# Replacements in an antibody Fv modelled against a DUF3562 domain-containing protein

The target is a DUF3562 domain-containing protein from Nocardioides iriomotensis, possibly a single domain of it.

Target sequence: MTLASQVAPDEETRVADVRARLRERFPDLDEDLITRAVDEAHRALDGASVRDFVPILVEKRARDVLLEHSRQ

Starting Fv, with heavy (HC) and light (LC) chains each numbered sequentially: VH: EVQLQQSGPELVKPGASVKVSCKASGYIFTIYYIYWVKQNHGESLEWIAYIDPISGSIFYNQKFQGKATVTLDKSSSTAFMHLNSLTSEDSAVYYCARDAYVPGFWGQGTLVTVSA VL: QAVVTQESALTTSPGETVTLTCRSSTGAITTDNDANWVQEKPDHLFSGLIGVRNIRAPGVPARFSGSLTGDKAVLTITGAQTEDEAIYFCALEYNGSWVFGGGTKLTVL

All structures, and the effects of all replacements, are computational predictions rather than measurements.

## Round 1

HC Tyr32Arg + HC Phe59Leu + LC Asn95Asp is predicted to destabilize the complex. In CDR-H1, Arg32 lies against target Leu57 as the tyrosine did. In CDR-L3, Asp95 turns a hydrogen bond with target Arg25 into a salt bridge and adds a backbone hydrogen bond to Arg71. In CDR-H2, however, Phe59 rested on target Asp64, Leu67 and Glu68, whereas Leu59 only grazes Arg71. This lost packing may outweigh the new polar contacts.

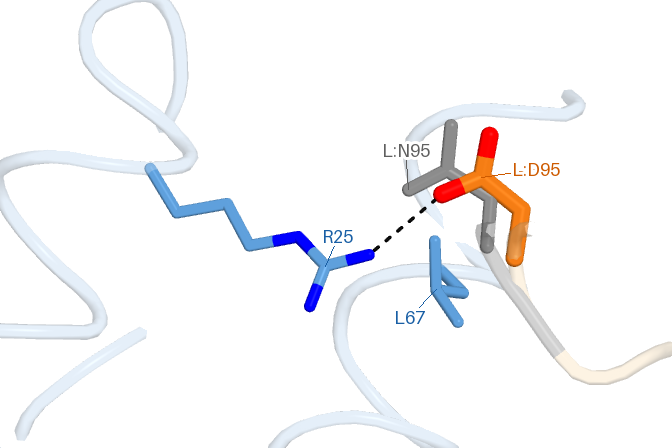
LC Asn95Asp near target Arg25 and Leu67, with the old side chain gray, the new one orange and target residues blue. Each close-up shows one of several predicted models, with close polar atoms joined by dashes; the description keeps to bonds found in a majority of the models.

## Round 2

With HC Tyr32Lys + HC Tyr50Phe, predicted affinity falls sharply. The model cannot place this variant reliably, so its contacts are unknown. In the parent sequence, HC Tyr32 covers target Leu57, and Tyr50 of CDR-H2 hydrogen-bonds to target Lys60 and Asp64. Phenylalanine lacks the necessary hydroxyl, and lysine brings charge to a hydrophobic contact; either could be responsible.

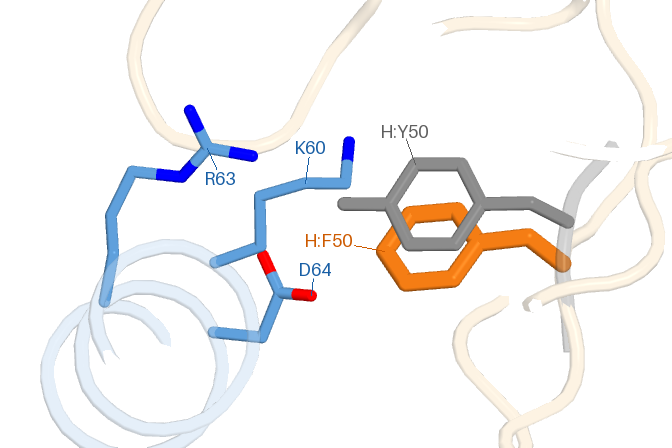
HC Tyr50Phe with target Lys60, Arg63 and Asp64.

## Round 3

HC Tyr50Gly + LC Arg53Lys + LC Asn95Gln is predicted to destabilize the complex strongly. No dependable binding geometry emerges. Glycine removes the HC Tyr50 ring and hydroxyl altogether. The milder LC replacements alter the groups that pair Arg53 of CDR-L2 with target Glu59, and Asn95 with target Arg25. Their separate effects cannot be resolved.

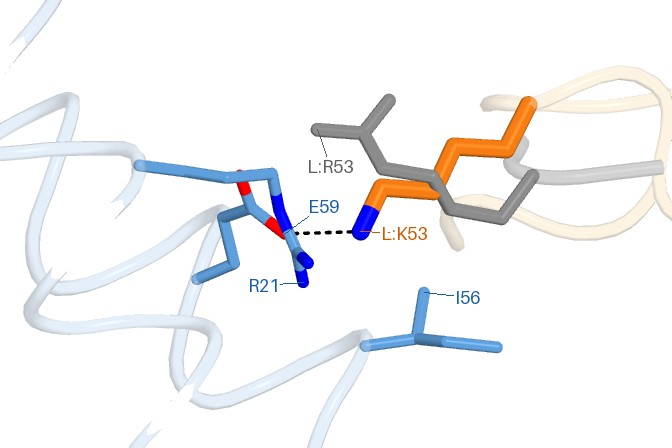
LC Arg53Lys with target Arg21, Ile56 and Glu59.

## Round 4

Predicted affinity falls with LC Asp32Ser. The CDR-L1 aspartate lies against target Arg25, which the shorter, neutral serine scarcely reaches. CDR-H3 contacts also shift: HC Asp99 gains a salt bridge to target Lys60, but HC Tyr101 loses its contacts with Lys60 and Arg63, and HC Val102 leaves Phe53. An acid beside target Arg25 may help hold the Fv in position.

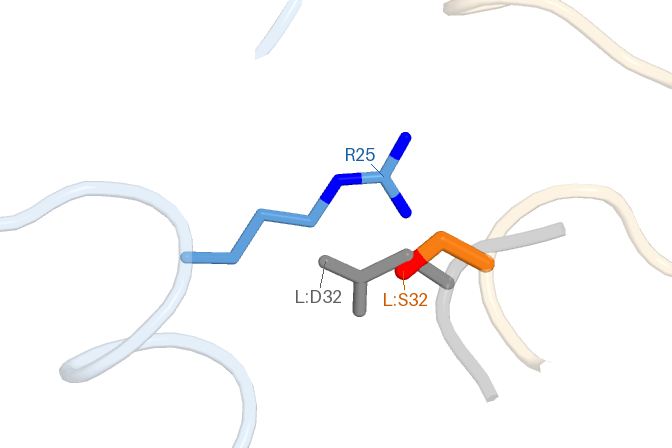
LC Asp32Ser beside target Arg25.

## Round 5

HC Tyr33Gln + HC Tyr50Gly is predicted to destabilize the complex. Gln33, in CDR-H1, preserves the hydrogen bond to target Asp64 but not the tyrosine's packing on Lys60, Arg61 and Asp64, and Gly50 makes no lasting contact. HC Ser57 gains a hydrogen bond to target Glu68, while LC Asn95 loses its bond to Arg25. Hydrogen bonding alone apparently cannot substitute for aromatic rings spread across this helix.

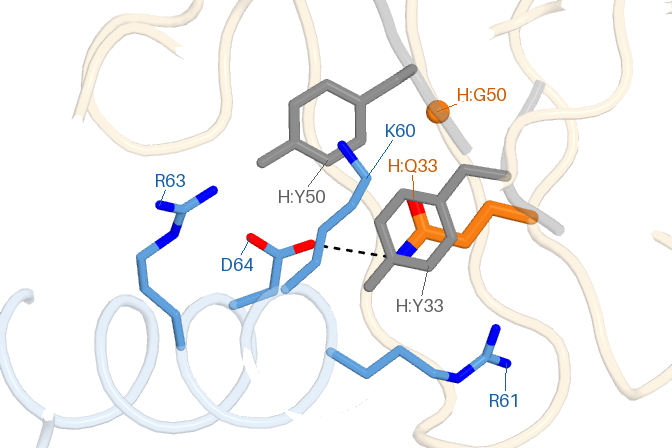
HC Tyr33Gln + HC Tyr50Gly with target Lys60, Arg61, Arg63 and Asp64.

## Round 6

HC Phe59Ile lowers predicted affinity. Isoleucine holds none of the phenylalanine's contacts with target Asp64, Leu67 and Glu68, and HC Tyr33 stops packing on Asp64. As with leucine in round 1, a hydrophobic side chain is not enough, which suggests that the ring's reach and flat face matter.

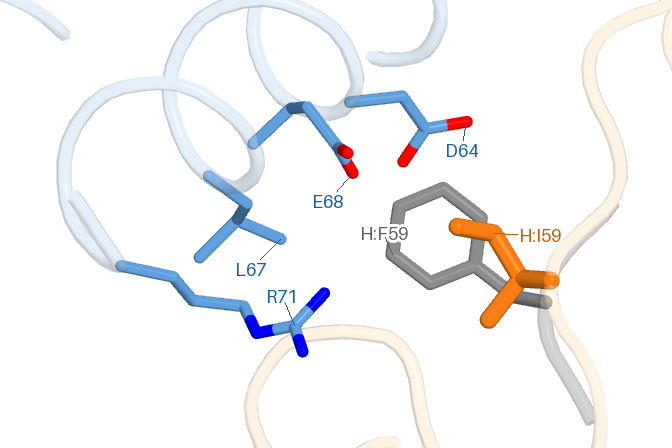
HC Phe59Ile with target Asp64, Leu67, Glu68 and Arg71.

## Round 7

HC Ile28Glu is predicted to stabilize the complex, and the variant becomes the parent sequence. The CDR-H1 isoleucine only brushed target Gly47, and glutamate lightly touches the loop from Gly47 to Ser49. A polar side chain may suit this exposed edge better, although such faint contacts do not fully explain the gain.

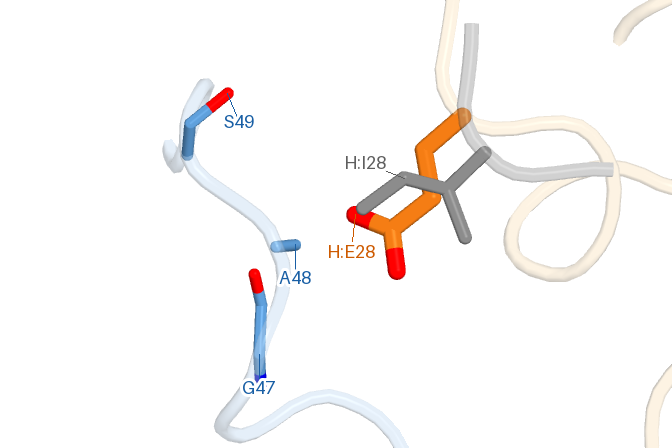
HC Ile28Glu beside target Gly47, Ala48 and Ser49.

## Round 8

HC Ile31Trp + LC Asp34Glu leaves predicted affinity essentially unchanged, and the parent sequence is retained. In CDR-H1, Trp31 adds target Gly47 to the packing on Leu45 and Ala48 but loses a backbone hydrogen bond to Arg61. In CDR-L1, Glu34 keeps the salt bridge to target Arg63 yet approaches the like-charged Glu59. Elsewhere, HC Tyr101 gains target Phe53, HC Thr30 releases Arg61 and HC Tyr50 releases Lys60. Gains and losses seem to cancel.

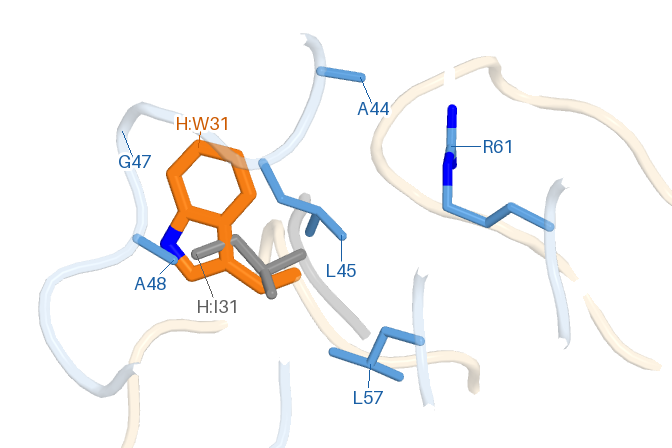
HC Ile31Trp with target Ala44, Leu45, Gly47, Ala48, Leu57 and Arg61.

## Round 9

LC Arg53Leu + LC Asn95Phe is predicted to destabilize the complex. Leu53 removes a possible repulsion from target Arg21, but also the salt bridge to Glu59. Phe95 still meets target Leu67, without the asparagine's hydrogen bonds to Arg25 and Arg71. Target Lys60 trades HC Tyr50 and Tyr101 for a salt bridge with HC Asp99. The lost LC polar contacts are a plausible cause.

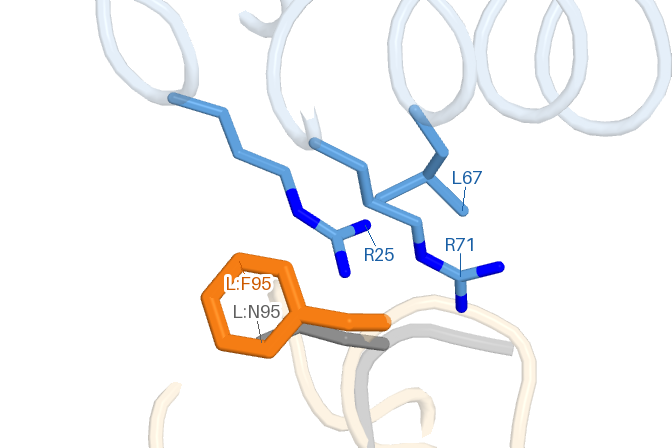
LC Asn95Phe with target Arg25, Leu67 and Arg71.

## Round 10

Predicted affinity rises with HC Gly104Glu + LC Gly96Gln, and both replacements are carried forward. LC Gly96, in CDR-L3, hardly reached target Leu67. Glutamine packs against it and hydrogen-bonds to Asp64, Glu68 and Arg71, its amide being able both to donate and to accept. HC Tyr32 and Ala100 gain target Phe53 and HC Asp99 pairs with Lys60, while HC Thr30 releases Arg61 and HC Tyr50 releases Lys60. Position 104 of CDR-H3 makes no persistent contact before or after, so LC Gln96 is the likelier contributor, though it is not tested alone.

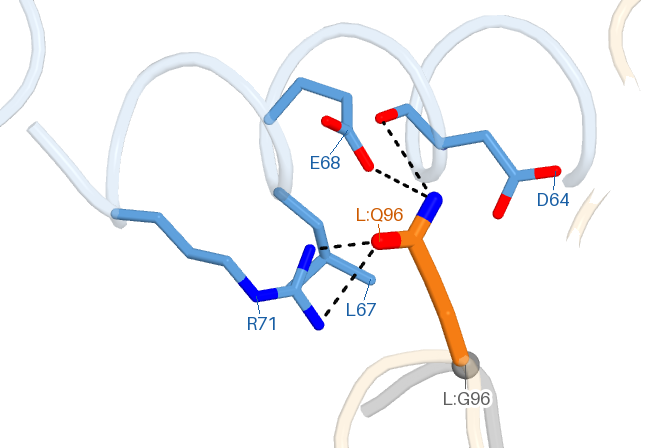
LC Gly96Gln with target Asp64, Leu67, Glu68 and Arg71.

## Round 11

HC Ile54Val has no appreciable effect on predicted affinity and is not adopted. The CDR-H2 isoleucine touches target Ala44, Leu45 and Arg61, while the shorter valine reaches only Arg61. The extra packing appears to contribute little.

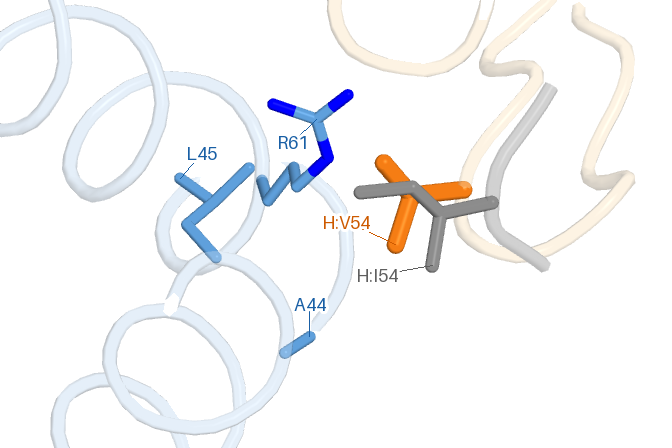
HC Ile54Val with target Ala44, Leu45 and Arg61.

## Round 12

A large fall in predicted affinity follows HC Ile31Asp + HC Tyr33Trp + HC Tyr50Glu. The modelled arrangement is too uncertain to assign contacts. Aspartate puts a charge where HC Ile31 met target Leu45, Ala48 and Leu57. Tryptophan and glutamate remove the tyrosine hydroxyls that bonded to target Asp64, and glutamate could also repel that residue. Any of these may contribute.

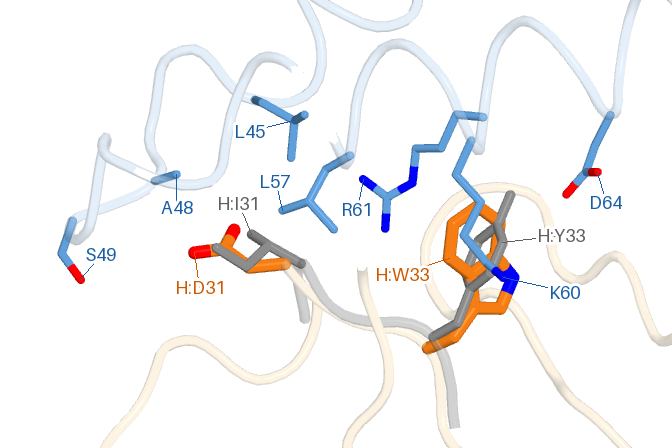
HC Ile31Asp + HC Tyr33Trp with target Leu45, Ala48, Ser49, Leu57, Lys60, Arg61 and Asp64.

## Round 13

HC Ile31Trp + LC Asp34Glu + LC Glu93Met is predicted to stabilize the complex, giving a new parent sequence. HC Trp31 trades target Leu57 for Gly47 and gains a backbone hydrogen bond to Arg61. LC Glu34 now bridges target Arg25 as well as Arg63. In CDR-L3, Glu93 paired with target Arg63 but sat near the acidic Asp64; neutral Met93 packs on Arg63 without that conflict. HC Tyr101 and LC Asp32 gain backbone hydrogen bonds to target Lys60 and Arg25, respectively, while LC Asn95 loses Arg25 and Leu67.

The first two replacements made little difference in round 8, which points toward LC Met93. The parent sequence has changed since then, however, so the gain may depend on the combination.

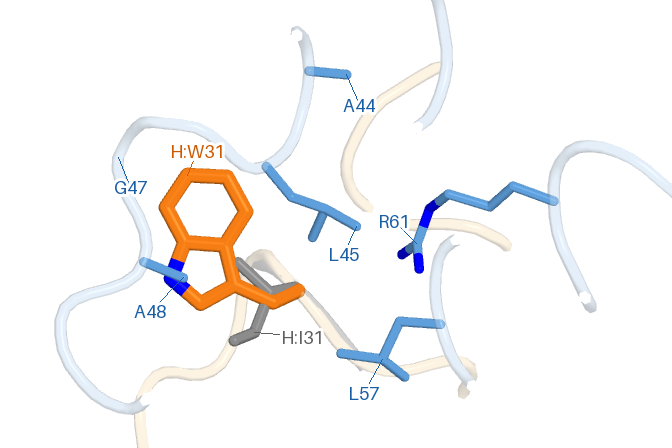
HC Ile31Trp amid target Ala44, Leu45, Gly47, Ala48, Leu57 and Arg61.

## Round 14

With HC Val102Pro, predicted affinity falls. This CDR-H3 valine only skims target Lys60, and proline has no sustained contact, a difference that explains little. Proline restricts the backbone and removes its amide hydrogen, so it may strain the loop that presents HC Ala100 and Tyr101.

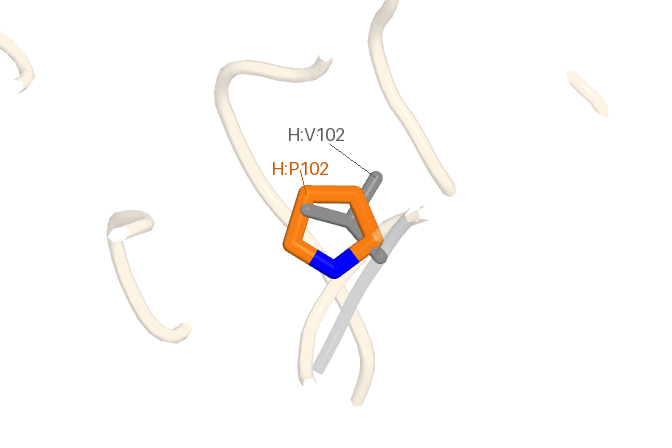
HC Val102Pro, with no target residue near enough to be drawn.

## Round 15

HC Tyr32Arg + HC Tyr50Asp is predicted to destabilize the complex severely. Arg32 retains target Phe53 but loses Leu57. Asp50 gives up the tyrosine's packing and hydrogen bond with target Asp64, a residue it would tend to repel. HC Trp31 also loses its bond to target Arg61, and HC Tyr101 its contacts with Phe53 and Lys60, suggesting a disturbance beyond the replaced sites.

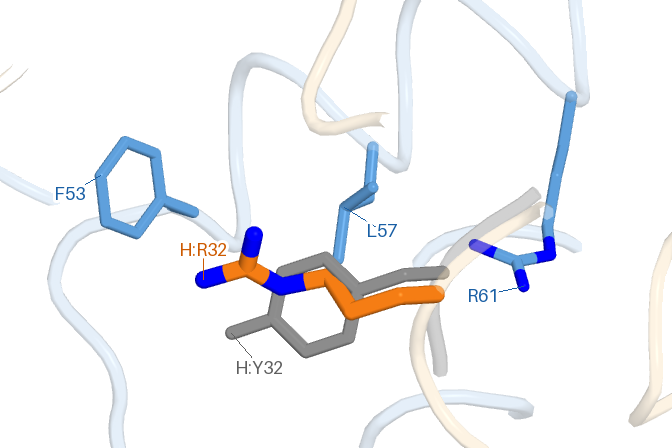
HC Tyr32Arg with target Phe53, Leu57 and Arg61.

## Round 16

Predicted affinity falls steeply with HC Tyr33Gly + LC Arg53Leu. Gly33 abandons the packing on target Arg61 and the hydrogen bond to Asp64. Leu53 still touches target Arg21 but cannot pair with Glu59. HC Glu28 also loses the packing and hydrogen bonds it has by now formed with target Ser49. Weakening both chains' contacts together probably explains the size of the loss.

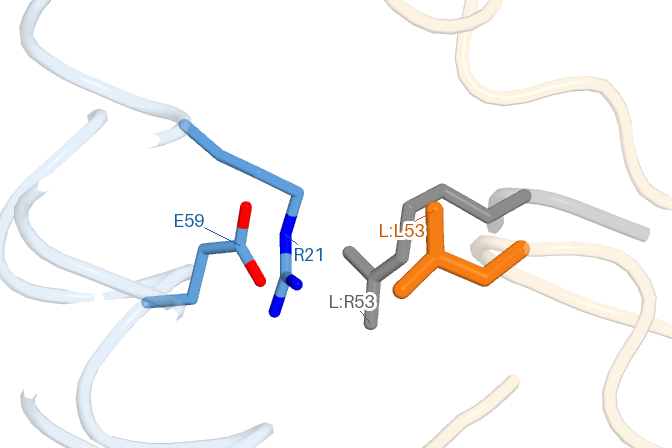
LC Arg53Leu with target Arg21 and Glu59.

## Final design and what the predictions favor

The best design is that of round 13, carrying HC Ile28Glu + HC Ile31Trp + HC Gly104Glu + LC Asp34Glu + LC Glu93Met + LC Gly96Gln. Its predicted affinity is far above that of the starting Fv, and its interface is modelled with confidence.

Final sequence: VH: EVQLQQSGPELVKPGASVKVSCKASGYEFTWYYIYWVKQNHGESLEWIAYIDPISGSIFYNQKFQGKATVTLDKSSSTAFMHLNSLTSEDSAVYYCARDAYVPEFWGQGTLVTVSA VL: QAVVTQESALTTSPGETVTLTCRSSTGAITTDNEANWVQEKPDHLFSGLIGVRNIRAPGVPARFSGSLTGDKAVLTITGAQTEDEAIYFCALMYNQSWVFGGGTKLTVL

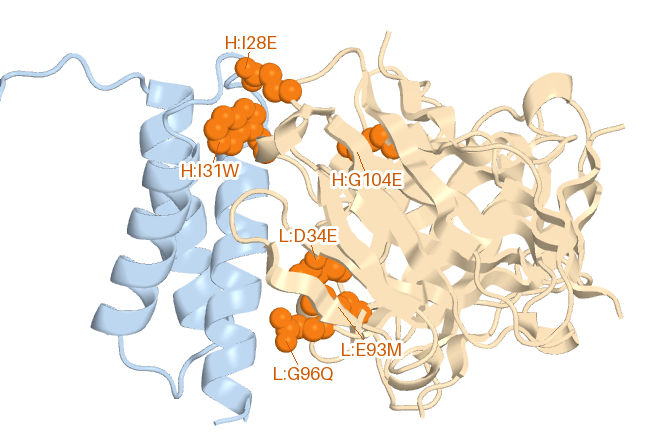
The whole final complex, with the target pale blue, the Fv pale orange and side chains that differ from the start as orange spheres.

The predictions favor aromatic residues along the target helix bearing Lys60, Arg61 and Asp64: tyrosines at HC 33 and 50 to pack and hydrogen-bond, and phenylalanine at HC 59. Every variant lacking either tyrosine fares worse, although each carries other replacements too. The hydrophobic patch of target Phe53, Ile56 and Leu57 is covered by HC Tyr32, Ala100 and Tyr101, with LC Val52 and Pro58. Isoleucine or tryptophan at HC 31 suits target Leu45 and Ala48, and HC 54 tolerates isoleucine or valine.

The favored design also matches the target's charges. HC Asp52 and Asp99 meet target Arg61 and Lys60, LC Asp32 meets Arg25, LC Glu34 meets Arg25 and Arg63, and LC Arg53 meets Glu59. Near target Asp64, neutral side chains appear preferable, with glutamine at LC 96 for hydrogen bonding and methionine at LC 93 for packing. Glutamate at HC 28 suits the target loop around Ser49.

The predictions argue against an aliphatic residue at HC 59, proline at HC 102 and serine at LC 32. On the weaker evidence of combined replacements, they also disfavor positive charge at HC 32, acids at HC 50, glycine at HC 33 or 50, and loss of the LC Arg53 salt bridge.